# Side-chain changes in a minibinder against an ANTAR domain-containing response regulator

The binder covers an exposed β-strand of the target, the loops at either end of it, and one face of a neighboring helix. The target is an ANTAR domain-containing response regulator from Pseudomonadota, and the binder is a 70-residue miniprotein.

Target sequence: QKPDIVLIDVADPSRDVLEELALVSGPMERPVAMFVDESDGALTRAAIEAGVSAYVVAGLTANRIKPVLDAAIARFHMMRKMRMELAETRRALEERKMIDRAKGIVMRAKGIGEDEAYALLRRAAMDQGRRLAEVAQALVTAAELLK

Starting binder: SHLRIWYIPRERDSSPETIRRAIEIGQEIARQLNVDRAIALVPEDGKLRAFAVRSDGDPDDAELIGEFDL

Predicted complex (target, then binder):
Amino acid sequence: QKPDIVLIDVADPSRDVLEELALVSGPMERPVAMFVDESDGALTRAAIEAGVSAYVVAGLTANRIKPVLDAAIARFHMMRKMRMELAETRRALEERKMIDRAKGIVMRAKGIGEDEAYALLRRAAMDQGRRLAEVAQALVTAAELLK
Amino acid sequence: SHLRIWYIPRERDSSPETIRRAIEIGQEIARQLNVDRAIALVPEDGKLRAFAVRSDGDPDDAELIGEFDL
């Protein structure tokens, strides 16, 4: 029941109207193209920041539909991929942070070096059938409770 | 193949002329994207009205095929 593509035709939007139309159209969910008659640089930036995949200052005309939609679809997929990669990168960094904290806890508690602490954490993860980051998180959580 | 297109017109009323124009735009989109069918979804007062549109059809022959709560 939701659209695959949204085309918005508006003459001279205010910023509030532009942002409302962008919100209603769901630009994070599908490509959205806006055709306006007049605009400025600030409104163009607002449309892009709202996630609109194409913002055309020339009105909706038949001969522009395909090239605009092709570009909007491509930009939508590129941005979706970049958002997914950023989320994955953030997750990986948070896991590394947790493993580093867990190593520090083991190093202090057992009086051992970093390489040996890492090896202990990795063995515990293998023995428990868990990911290293999960074991590290559990240790960090337990250490915080014991403070 | 077919494509669900939500067209938000400048004029958001349910007059026959507004609906006809939305159907014509949907047909042009279908032609430009080389698809033989599209579904134009026209928003109206908290609902979406779905019109089946063929790229080579008469816009007067397009028919309402459903309404959905928004």

The binder's first strand pairs with target residues D4 to D9, while its helix lies against target A62 to L69. All structures and outcomes here are computed, not measured in a lab. Each variant is compared with the parent sequence, meaning the best design up to that point.

## Q32G

Binder Q32, on the helix, hydrogen-bonds to the backbone of target A62 and rests against I65 and K66. So here's the deal with Q32G: it is predicted to bind far worse. The model cannot place it reliably. Glycine removes the side chain and tends to loosen helices, and either could be responsible.

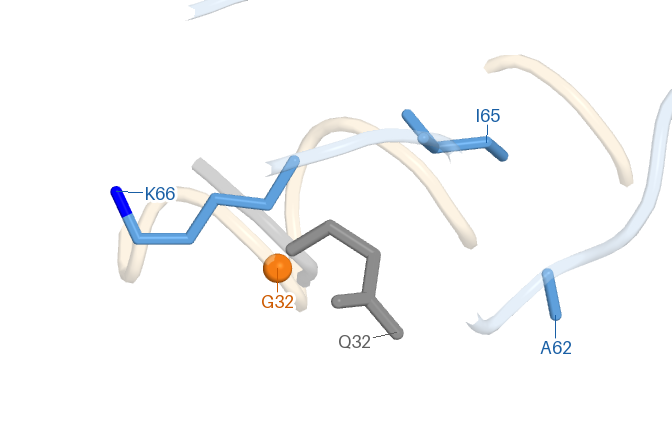
Q32G laid onto the parent's pose near target A62, I65 and K66, with the old side chain gray, the new residue orange and target residues blue. Throughout, dashed lines are the polar contacts of just the one model drawn; the text follows the consensus of the predictions, so the two can differ.

## I25M

Binder I25, also on the helix, only grazes target L60. Set against the parent sequence, I25M is a weaker predicted binder. No dependable pose emerges. So faint a contact explains little, though isoleucine may help brace the binder's own fold.

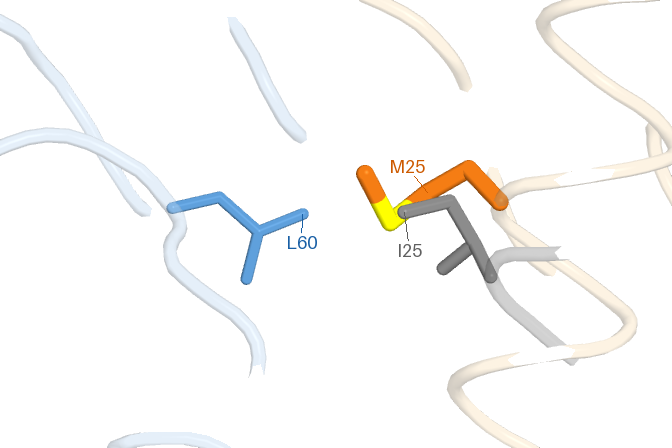
I25M beside target L60.

## L33F

Binder L33 sits on the helix against target L69. For L33F, predicted binding goes up, and this becomes the parent sequence. The phenylalanine keeps L69 and also reaches target K66. Its broad ring probably covers more of the leucine and the lysine's hydrocarbon stem.

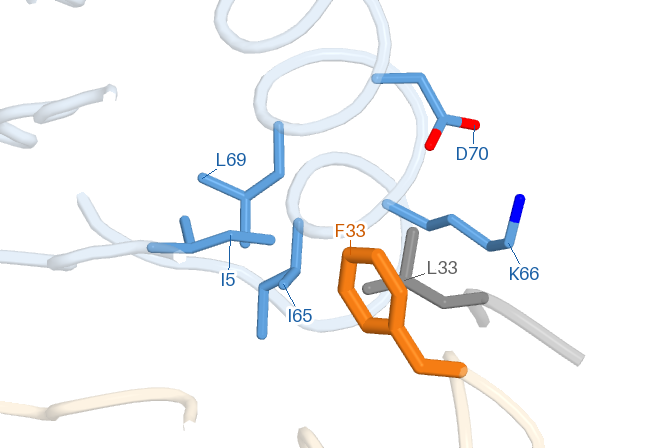
L33F with target I5, I65, K66, L69 and D70.

## Y7R

Binder Y7, on the first strand, touches target L7, D9 and L60 and hydrogen-bonds to D9. Modeling suggests that Y7R loses a great deal of affinity. Its placement is uncertain. Arginine might seem a natural partner for aspartate, but it likely replaces a ring poorly beside the leucines.

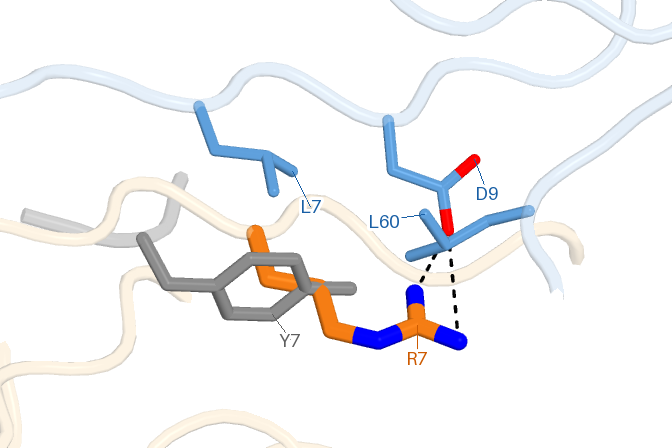
Y7R with target L7, D9 and L60.

## E28Q

Binder E28, on the helix, just brushes target A62. The predicted story with E28Q is that it binds worse. Glutamine brushes A62 too, while binder R4 loses contact with target P3. Since the shape hardly changes, the missing negative charge is a plausible cause.

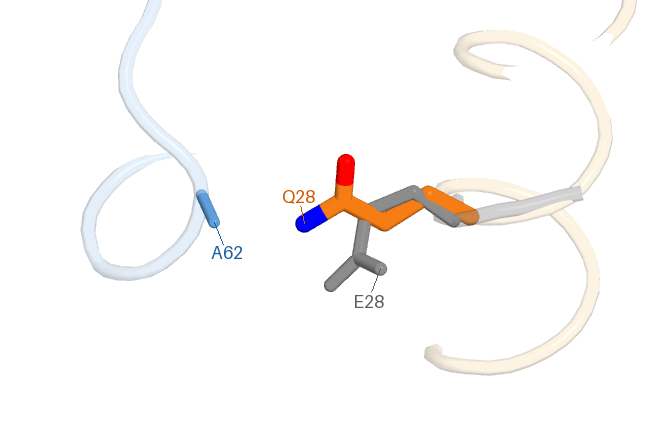
E28Q beside target A62.

## I29T

Binder I29 points from the helix toward target L7 and I65. Compared with the parent sequence, I29T is a stronger predicted binder, so it carries forward. Threonine keeps only I65. Binder E28 now meets I65 as well, and binder Y7 loses target L7. A smaller side chain may let the helix settle more comfortably.

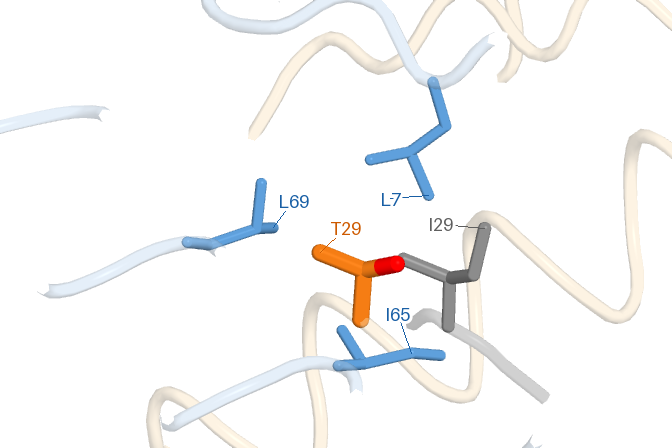
I29T with target L7, I65 and L69.

## I5A

Binder I5, on the first strand, makes only glancing contact with the target's own I5 and L7. With I5A, predicted binding drops sharply. Alanine retains just a faint touch on target I5. These contacts hardly explain such a loss, but isoleucine favors β-strands and may support the pairing from within the binder.

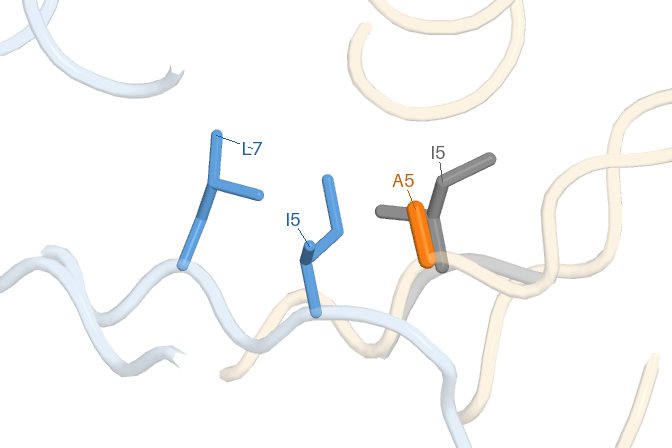
Binder I5A with target I5 and L7.

## E28R

In the current parent sequence, binder E28 lies against target A62 and I65. Modeling suggests that E28R loses affinity. Arginine keeps A62 but gives up I65. Both the neutral and the positive replacement fall short, which hints that negative charge helps here, perhaps through the nearby target K66, although no salt bridge appears.

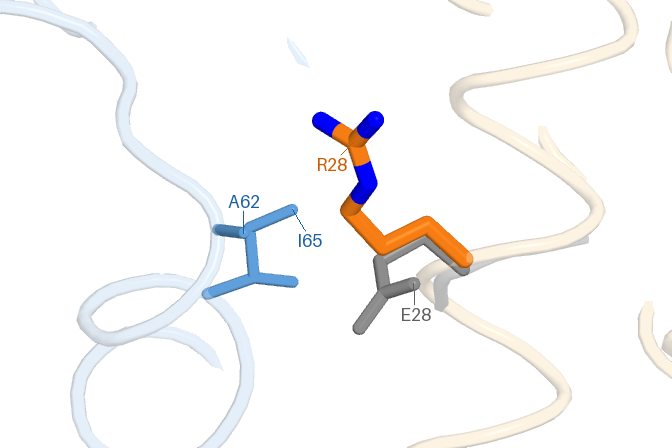
E28R with target A62 and I65.

## F33I

Binder F33 now spans target K66, L69 and I73. Here's the deal with F33I: the prediction is far worse binding. The model finds no convincing pose. Hydrophobicity alone seems insufficient, as isoleucine lacks the ring's reach and suits a helix less well than leucine.

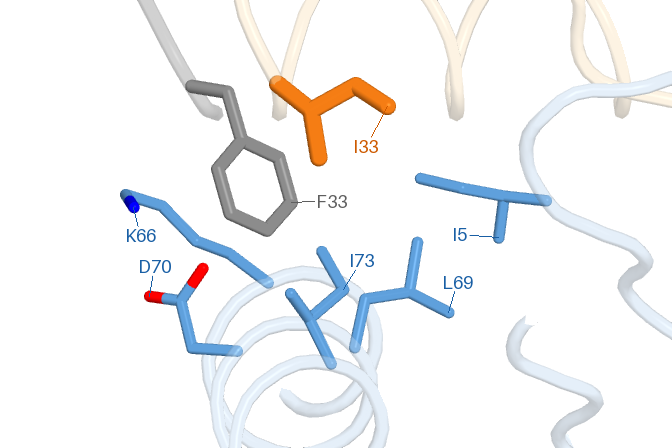
F33I with target I5, K66, L69, D70 and I73.

## R10A

Binder R10, in the loop after the first strand, forms salt bridges with target D9 and D37. It also lies along target D9, V10 and A11, with a backbone hydrogen bond to D9. Next to the parent sequence, R10A is a much weaker predicted binder. Its pose is unresolved, likely because alanine offers this acidic patch neither charge nor reach.

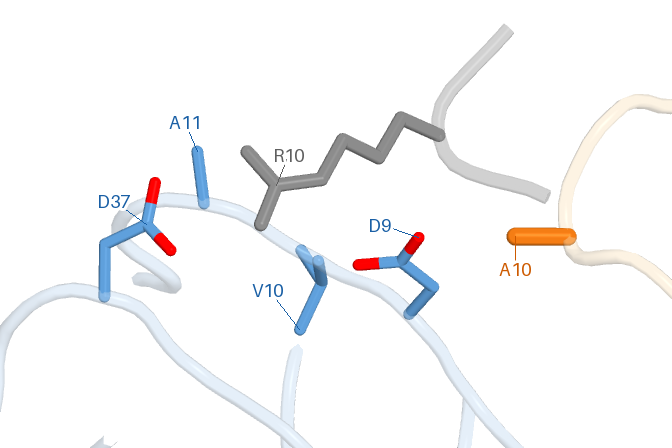
R10A laid onto the parent's pose near target D9, V10, A11 and D37.

## I5H

Binder I5 still only skims target I5 and L7. For I5H, predicted binding goes down steeply. No reliable complex comes out. Together with the alanine result, this suggests a need for a hydrophobic, strand-favoring side chain, though the contacts cannot establish why.

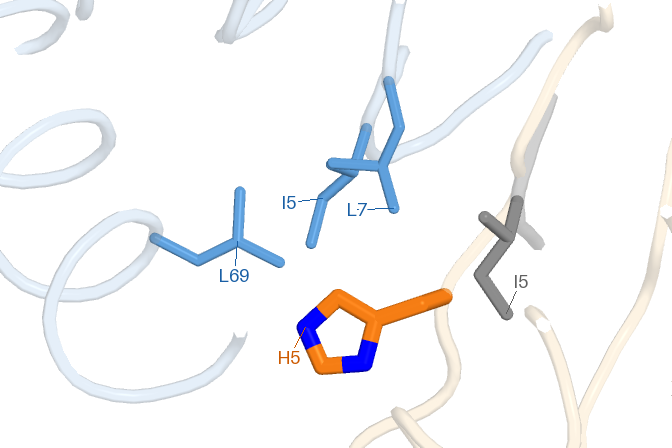
Binder I5H laid onto the parent's pose near target I5, L7 and L69.

## R4F

Binder R4, early in the first strand, touches target Q1, hydrogen-bonds to the K2 backbone and forms a salt bridge with D4. Its backbone pairs with target D4 and I5. Modeling suggests a large loss of affinity with R4F.

Phenylalanine keeps Q1 and the backbone bonds to D4, but loses the salt bridge and the bonds to K2 and I5. Binder Y7 also leaves target L60. The bulky ring may disturb the strand pairing.

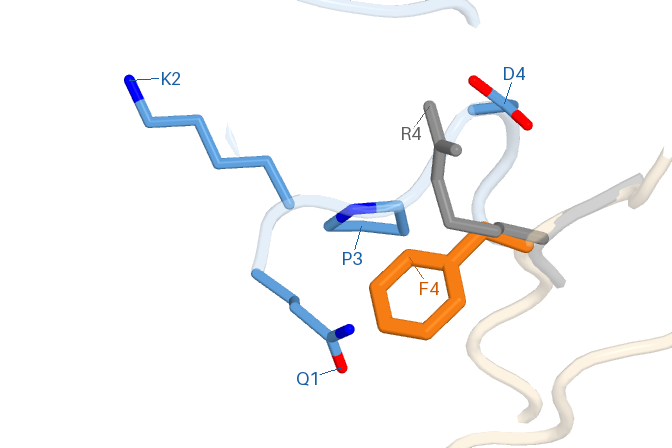
R4F with target Q1, K2, P3 and D4.

## R10Y

Binder R10 bridges to target D9 and D37 and runs along V10 and A11. As for R10Y, it is expected to bind far worse. Tyrosine keeps the D9 backbone bond and V10, and picks up target V17 and L21. Binder R12 gains a salt bridge to D9, while binder F68 loses target Q1. As with alanine, the likely problem is losing the positive charge between the aspartates.

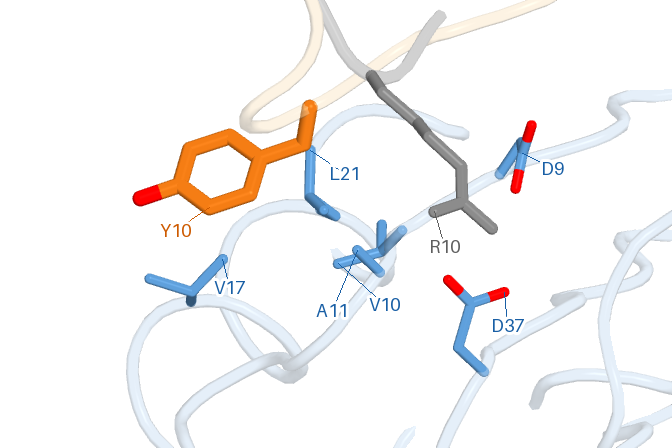
R10Y with target D9, V10, A11, V17, L21 and D37.

## F68A

Binder F68, on the fourth strand, rests against target Q1. Set against the parent sequence, F68A is a stronger predicted binder and takes its place. Alanine still touches Q1, binder W6 gains target S25, and binder Y7 loses target L60. Removing the ring may give the neighboring strands room to adjust.

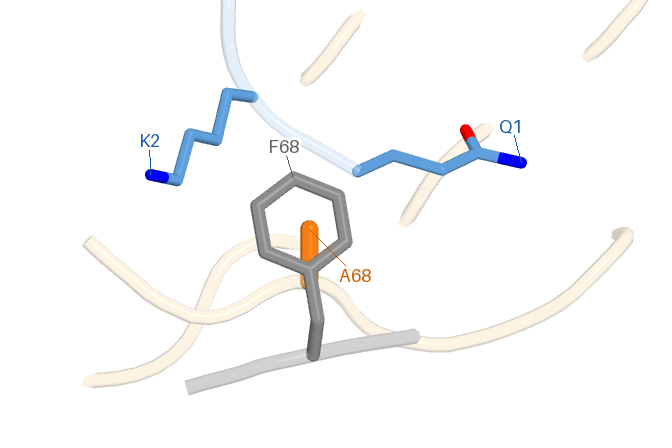
F68A with target Q1 and K2.

## L3F

Binder L3 begins the first strand, against target D4 and I5. With L3F, predicted binding falls a long way. Phenylalanine touches the same residues, and binder I5 even gains contact with target I5. The contacts don't explain the drop, though the ring may be an awkward fit.

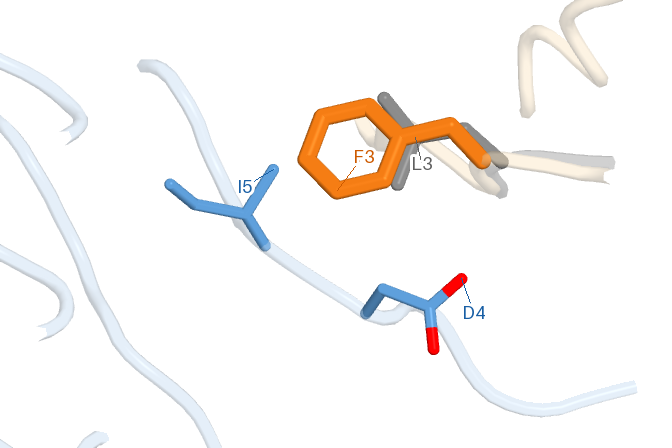
L3F with target D4 and I5.

## R4V

Binder R4 here touches target P3 and D4, with its D4 salt bridge, K2 hydrogen bond and backbone pairing in place. Modeling suggests that R4V retains about the same affinity, and the parent sequence stays.

Valine loses the salt bridge and the K2 bond, but sits against target K2, P3 and D4 and keeps the pairing with D4 and I5. Binder D69 gains a backbone bond to target Q1 and contact with K2, and binder Y7 regains target L60. So the charge looks dispensable, and phenylalanine's trouble more likely came from disrupted pairing.

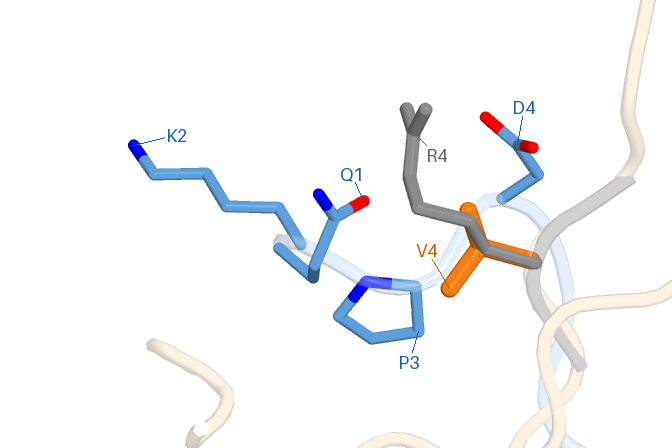
R4V with target Q1, K2, P3 and D4.

## R37Y

Binder R37, on the second strand, has no consistent contact with the target. The deal with R37Y is that predicted binding is about the same, so it is not kept. Tyrosine makes no lasting contact either, which probably explains the tolerance. Elsewhere, binder Y7 gains target L60 and binder A68 loses target Q1.

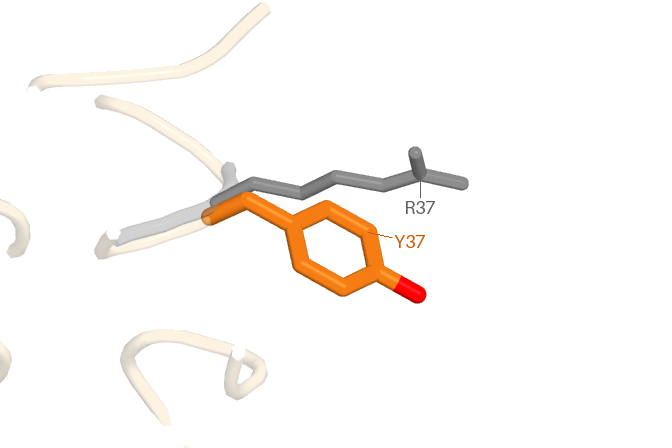
R37Y, with no target residue close enough to draw.

## The resulting design

The best design is L33F+I29T+F68A. It is predicted to bind far better than the starting sequence, with a confidently modeled interface.

Final binder: SHLRIWYIPRERDSSPETIRRAIEIGQETARQFNVDRAIALVPEDGKLRAFAVRSDGDPDDAELIGEADL

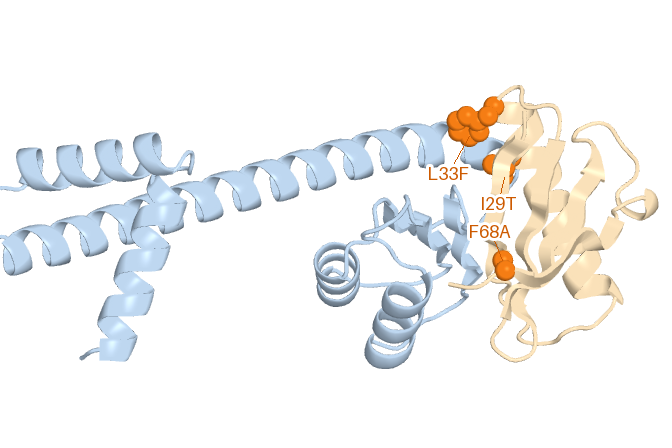
The final complex, with the target pale blue, the binder pale orange and the changed side chains as orange spheres.

## What this target wants

The predictions favor intact backbone pairing along target D4 to D9. On the binder's strand, that goes with leucine over phenylalanine at position 3, isoleucine over alanine or histidine at 5, and arginine or valine at 4. Binder W6 and I8 also pair and make side-chain contacts, but were not varied.

At the acidic end, the predictions favor binder R10 between target D9 and D37, and binder Y7 hydrogen-bonding to D9. Binder R21 also forms a salt bridge with D9 in the final model.

Against the target helix, the favored binder residues are an aromatic F33 across target K66, L69 and I73, a compact T29 on I65, a hydrogen-bonding Q32 and an acidic E28. Isoleucine is preferred to methionine at binder position 25, and a small side chain suits 68.

The models argue against aromatic rings at binder positions 3, 4 and 10, arginine at 7 or 28, glycine at 32 and isoleucine at 33. Even a side chain that hardly touches the target, such as binder I5, can be costly to replace.